A nanobody against a Methanoregula plasmid stabilization system protein

Target sequence: MKSALYFADEQTRQAFSLLASGRAEEQEIHRQLNLVFDTIAADPFCGIQVPKRLIPKVYLTKYGIDNLWKYNFHKSWRLVYSIAGNGTQLVTIIIEWLPHKEYERRFGY

Starting nanobody: QVQLVESGGGLVQPGGSLRLSCAASGSVSSLYKMGWYRQAPGEQRESVASMLSDGSTDYADSVKGRFTISRDNAKNTVALQMNSLKPEDTAVYYCHAKEFRGEAIDIYWGQGTQVTVSS

Computed backbone of the complex, before any changes:
């Protein structure tokens, strides 16, 4: 059986790969993201859906998505992703991962 | 392009041992992570053990000291040695692998093999 996650763009994919060769903190985030990716690939709805009115416009305009989800991991980090259908299955689109402070700044808490 | 086939499951008494094996075929040279997940009825699938391409390992706290993951790169196999088995280890165990494909991560799962720990 196979499932797939798509990075929203090449920059996001490269950012994930660079975590593996970073400092210890970055390597830990890489390890945790690997687990999170497996979890959301198995069940994309395990996160929390962001209400449409609260989605920052940058996600809608830059990525062309119509929904946004978040998944809490590693203390106070958030993975931000979207779910799309391709007719017969769901596809998960990885957008970014943010520490708590940056998430609050991005989402205007 | 990666196919995973598990073997080695079965029924065992508490305290016993089992060795699971998984053969990978296809384009295996691009796999950056291989490992094992398990799922008990009514529960979410959980990571048990994994190994990155550089040989580094990760284990669930509940299995540390009892389970050992190993890889044979020449045979493209990953194995899980399970010692001191407990009833709570009862689950379907899935072989798992990941590779990059452009802007995607392809995630592969085996069909699963049942492990039952019961007297």

The site on this Methanoregula protein spans a strand, Met1 to Phe7, the loop residue Asp9, and helical residues from Glu10 to Ala41. Nanobody CDR3 runs alongside the strand, while CDR1, CDR2 and the framework help cover the helical surface. Numbering is sequential along each chain, not by an antibody scheme. All structures and outcomes here are computed predictions, likely but unverified by measurement.

Q: After G102S/Y108N, is the nanobody predicted to bind more or less avidly?

A: Far less avidly, the model predicts. In CDR3, Gly102 only grazes target Arg13, while Tyr108 rests against target Lys2. The variant has no reliable pose, but losing glycine's flexibility or the ring's packing could be responsible.

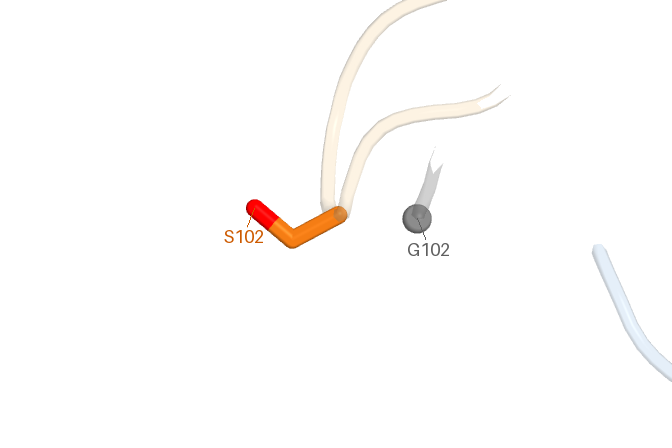
G102S, with no target residue near enough to draw; close-ups show old side chains in gray, new ones in orange and target residues in blue. Each close-up shows one of several predicted models, with close polar atoms joined by dashes; the text follows the consensus of the predictions, so the two can differ.

Q: Is D58M/K98R/D106Y a gain, a loss or neutral for modelled binding?

A: A predicted loss, with no dependable pose. Each original forms a salt bridge: CDR2 Asp58 with target Arg31, and CDR3 Lys98 and Asp106 with target Asp38 and Lys2. Only the arginine keeps its predecessor's charge, and it may fit differently.

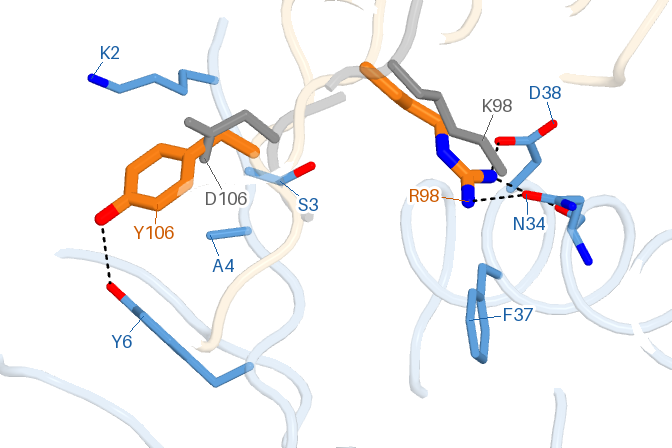
K98R and D106Y near target Lys2, Asn34 and Asp38.

Q: Should R101S/Y108F be considered a downgrade from the best design so far?

A: Yes, a predicted downgrade. Serine removes a CDR3 positive charge near target Lys2, and phenylalanine keeps the ring that lies against that lysine. Both look harmless, so the old contacts do not explain the result, and the new pose is uncertain.

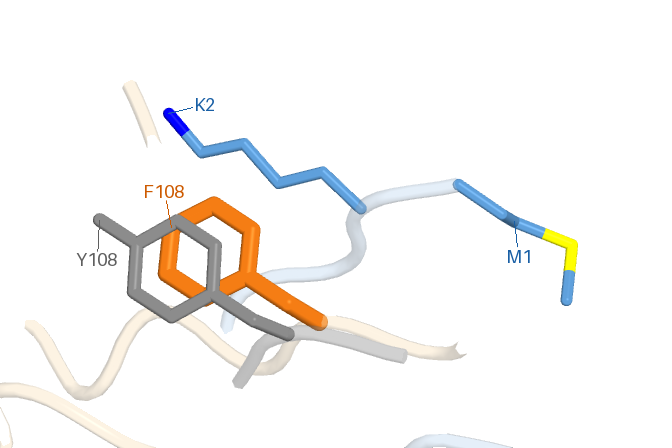
Y108F beside target Met1 and Lys2.

Q: If built, would H96Y/I107V beat the best design so far?

A: Probably not; it is predicted to fall far short. In CDR3, His96 hydrogen-bonds to target Asp38 and Ile107 packs against target Leu5. Tyrosine may crowd the first spot or valine underfill the second, though no trustworthy pose emerges.

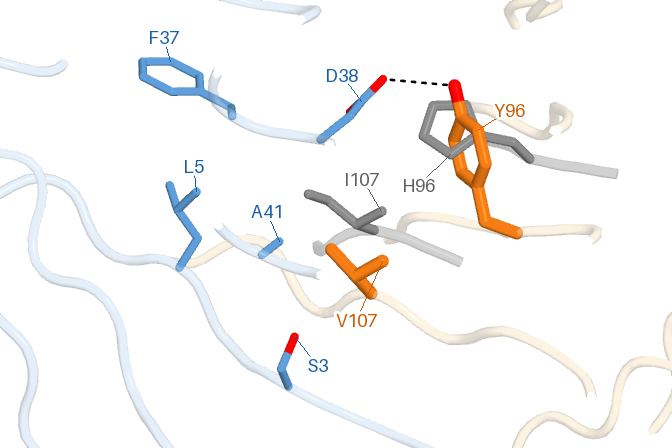
H96Y and I107V near target Leu5, Phe37 and Asp38.

Q: Would Y32L/D58Q/I105D be expected to bind less well than the best design so far?

A: Yes, much less well in the model, which cannot place it with confidence. CDR1 Tyr32's hydrogen bond to target Asn34 goes, as does Asp58's salt bridge. CDR3 Ile105 lies against target Phe7 and Phe37, where burying a charge is probably costly.

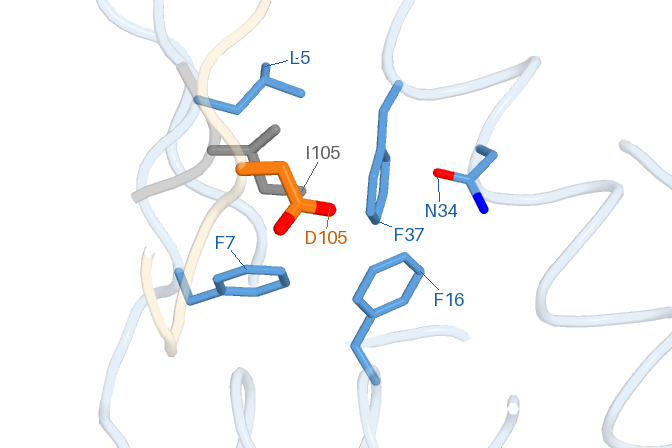
I105D laid onto the earlier design's pose, near target Leu5, Phe7 and Phe37.

Q: Is Y32W/E103I predicted to be worse at binding than the best design so far?

A: No, it is predicted to be far better, and both substitutions carry forward. Trp32 trades the hydrogen bond to target Asn34 for packing against it and His30. In CDR3, Ile103 keeps the backbone bond to target Phe7, now packs against that residue, and removes a negative charge beside target Glu10. Relieved repulsion plausibly helps, though neither substitution is tested alone.

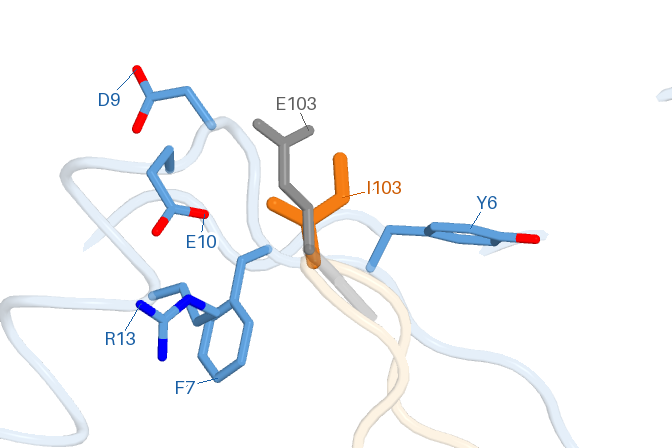
E103I near target Phe7, Asp9 and Glu10.

Q: After K98Q/G102V, is the nanobody expected to bind more or less avidly?

A: Far less avidly, by prediction, and no pose is convincing. Lys98 hydrogen-bonds to target Asn34 and pairs with Asp38, a salt bridge that neutral glutamine cannot supply. Valine may also restrict the loop at position 102.

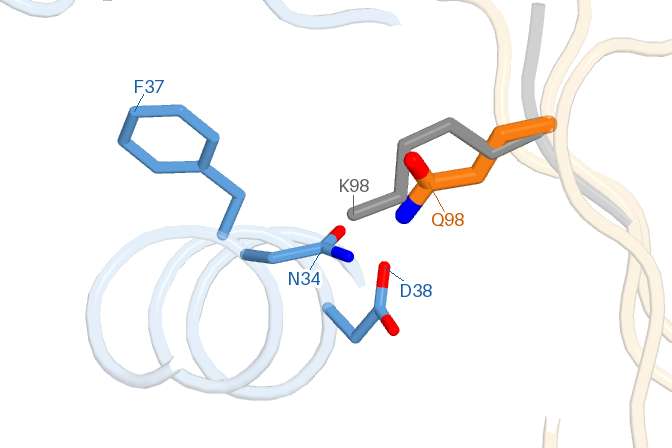
K98Q laid onto the earlier design's pose, near target Asn34, Phe37 and Asp38.

Q: How should I107Y be labelled for computed binding: gain, loss or neutral?

A: A predicted loss. Tyrosine keeps isoleucine's contacts with target Ser3, Leu5 and Ala41 and adds hydrogen bonds to Asp38 and the Phe37 backbone. However, framework Tyr37 loses its hold on target Asp38, and nanobody Trp32 leaves target His30. The larger ring apparently disrupts more than it adds.

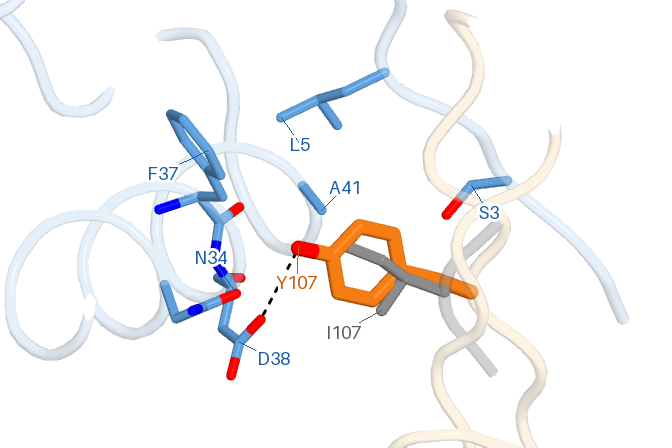
I107Y among target Leu5, Phe37, Asp38 and Ala41.

Q: Does S56T count as a downgrade from the best design so far?

A: No, it is a predicted upgrade and is kept. Neither residue at this CDR2 position touches the target steadily, and the backbone bonds from nanobody Ile107 and Trp109 to the target strand drop out. The contacts do not explain the gain.

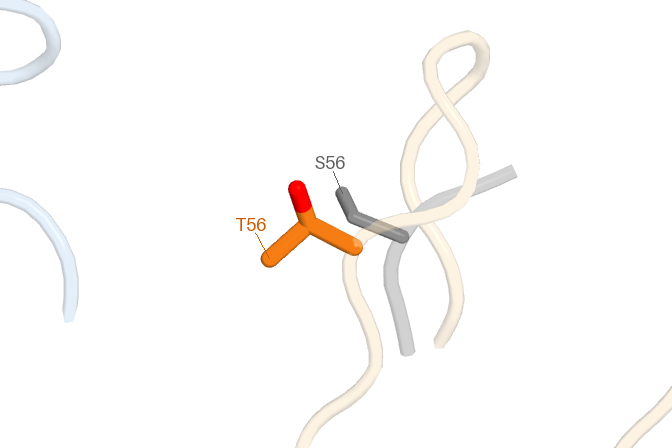
S56T, with no target residue close enough to draw.

Q: Assuming L52V/A104E were built, would it outdo the best design so far?

A: Probably not; the model has it falling short. CDR2 Val52 gives up leucine's faint touch on target Asn34. CDR3 Glu104 packs against target Tyr6, as alanine does, and adds a salt bridge to Lys2, while nanobody Ile103 leaves target Asp9. An added charge pair is no guarantee of improvement.

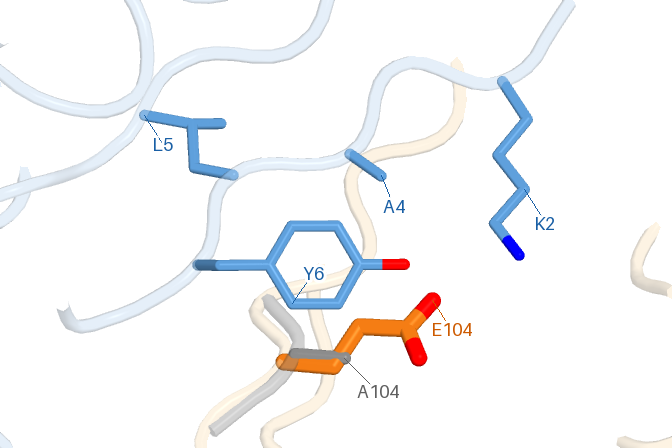
A104E near target Lys2 and Tyr6.

Q: Would H96N/G102N/I103F be expected to bind less well than the best design so far?

A: Yes, far less well by prediction. Asn96 hardly reaches target Asp38, losing histidine's hydrogen bond, and Asn102 only brushes target Arg13, as glycine does. Phe103 keeps the backbone bond to target Phe7 but shifts its packing from Phe7 toward Glu10. Any of these could contribute.

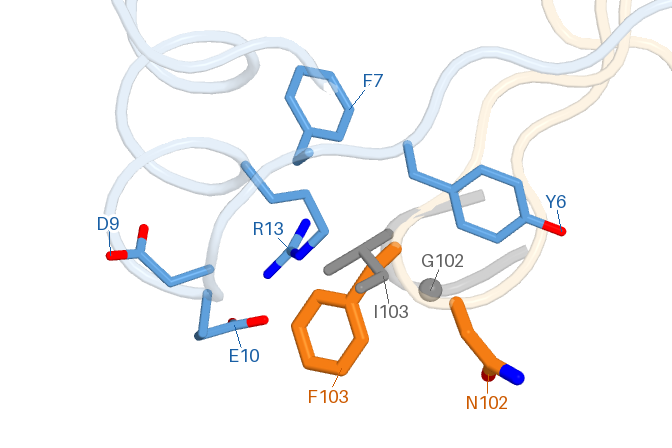
G102N and I103F near target Phe7, Glu10 and Arg13.

Q: Is W32Y/K33I/D58Y modelled as a worse binder than the best design so far?

A: No, it is predicted to be better, and all three carry forward. Tyr32 regains the hydrogen bond to target Asn34 and stays against Phe16. CDR1 Ile33 gives up lysine's salt bridge to target Asp38. Tyr58 loses the bridge to target Arg31 but still packs there and hydrogen-bonds to His30, which nanobody Leu52 now also contacts. Better surface fit may outweigh the lost charge pairs.

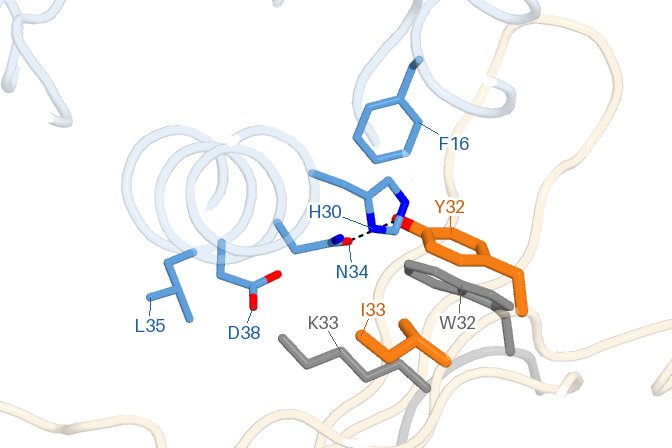
W32Y and K33I near target Phe16, His30, Asn34 and Asp38.

Q: After Y58N/F100L/D106F, is computed binding more or less avid?

A: Apparently neither; predicted binding is about unchanged, and the variant is not kept. Asn58 hydrogen-bonds to target Arg31 instead of His30. CDR3 Leu100 keeps target Arg13 but loses Phe7 and Phe16, while Phe106 trades the salt bridge for packing against target Lys2 and Ala4. Gains and losses may cancel.

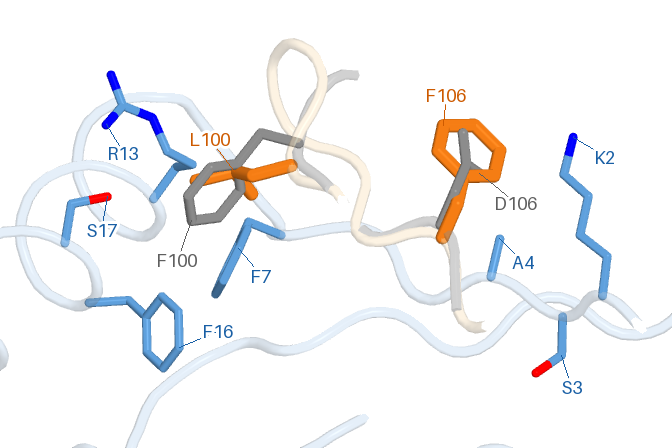
F100L and D106F near target Lys2, Ala4, Phe7, Arg13 and Phe16.

Q: For modelled binding, is Y58D/K98L/D106N a gain, a loss or neutral?

A: A large predicted loss, without a credible pose. Tyr58's bond to target His30 and Asp106's bridge to target Lys2 are forfeited, yet the previous step tolerates losing both. That casts suspicion on Leu98, which can neither pair with target Asp38 nor donate side-chain hydrogen bonds to Asn34.

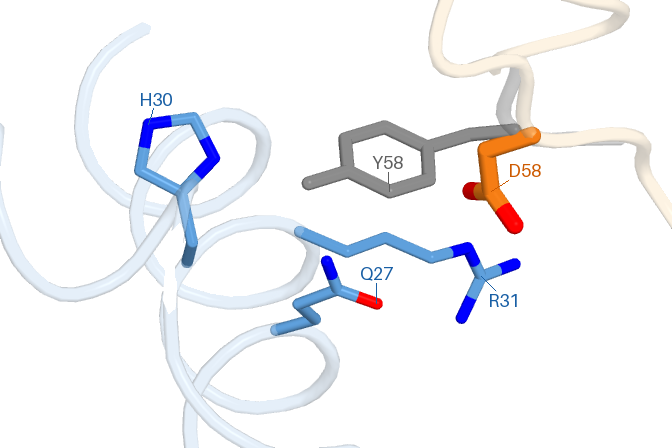
Y58D laid onto the earlier design's pose, near target Gln27, His30 and Arg31.

Q: Should L52I/I107N/Y108G be seen as a downgrade from the best design so far?

A: Yes, a steep one in the model. Ile52 packs against target His30 just as leucine does, but Asn107 and Gly108 lose their contacts with target Ser3, Leu5 and Lys2. This end of CDR3 appears to come away from the strand.

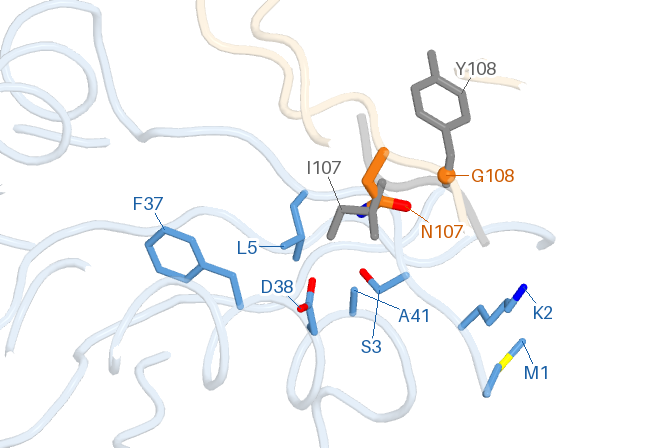
I107N and Y108G near target Lys2, Ser3 and Leu5.

Q: If I107L were built, would it beat the best design so far?

A: Probably not; they are predicted to be even, so isoleucine stays. Leucine keeps the backbone bond to target Ser3 and packs against Ser3, Ala4, Asp38 and Ala41 instead of Leu5, while nanobody Asp106 loses its salt bridge. A hydrophobic side chain of the same size seems to serve equally well.

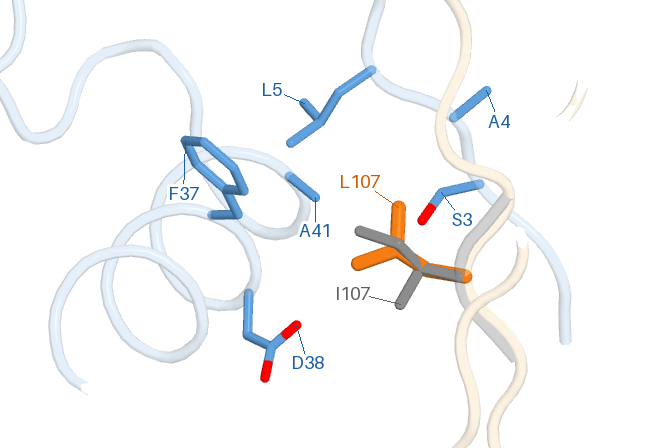
I107L among target Ser3, Ala4, Leu5, Asp38 and Ala41.

Q: Would Y32Q/H96N/D106Y be expected to bind less well than the best design so far?

A: Yes, far less well, the model predicts. Gln32 loses target Phe16 and Asn34, and Asn96 again loses the hydrogen bond to target Asp38. Tyr106 swaps its salt bridge for packing against target Lys2 and Ala4, much like the tolerated phenylalanine, so the other two substitutions are likelier causes.

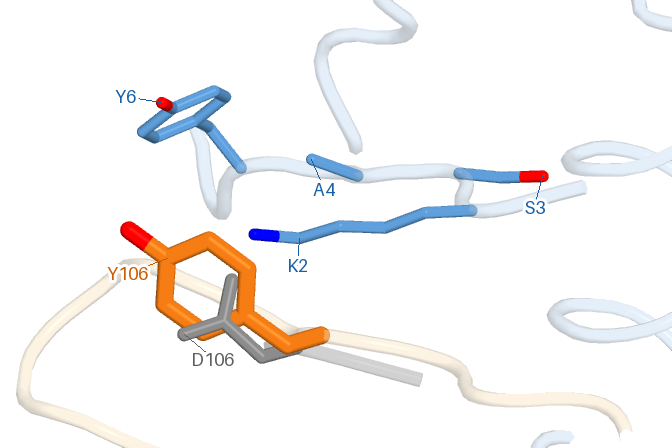
D106Y near target Lys2, Ser3, Ala4 and Tyr6.

The best design overall comes from the W32Y/K33I/D58Y step. It differs from the start by K33I/S56T/D58Y/E103I, has a confidently modelled interface and is predicted to bind far better.

Final nanobody: QVQLVESGGGLVQPGGSLRLSCAASGSVSSLYIMGWYRQAPGEQRESVASMLSDGTTYYADSVKGRFTISRDNAKNTVALQMNSLKPEDTAVYYCHAKEFRGIAIDIYWGQGTQVTVSS

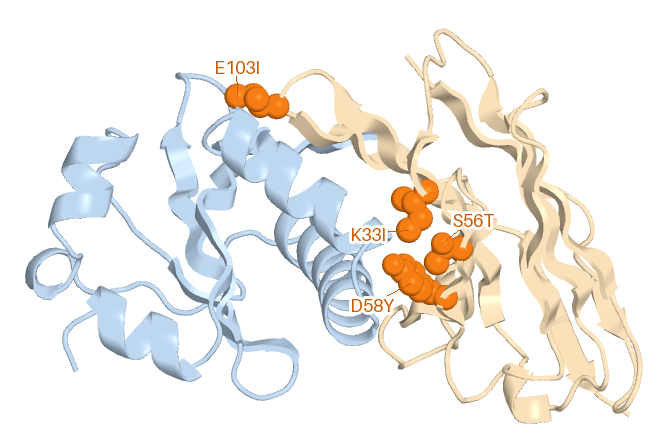
The final complex, with the target pale blue, the nanobody pale orange and side chains that differ from the start as orange spheres.

The predictions favor a CDR3 that pairs backbone to backbone with target Met1, Ser3, Leu5 and Phe7. Along it, they favor uncharged isoleucine at nanobody position 103 beside target Glu10, hydrophobic Ile105 against target Phe7 and Phe37, isoleucine or leucine at 107, and Tyr108 against target Lys2. On the helical surface, they favor nanobody Tyr37, His96 and Lys98 holding target Asp38, an aromatic ring at 32 near target Phe16 and Asn34, and tyrosine or perhaps asparagine at 58 by target Arg31. Threonine at 56 is preferred for unclear reasons, and the salt bridges from 33, 58 and 106 appear dispensable.

The predictions argue against tyrosine at 107. They also discourage a charge at 105, small polar residues at 107, and replacing His96, Lys98, Gly102 or Tyr108, although those changes are only seen alongside other substitutions.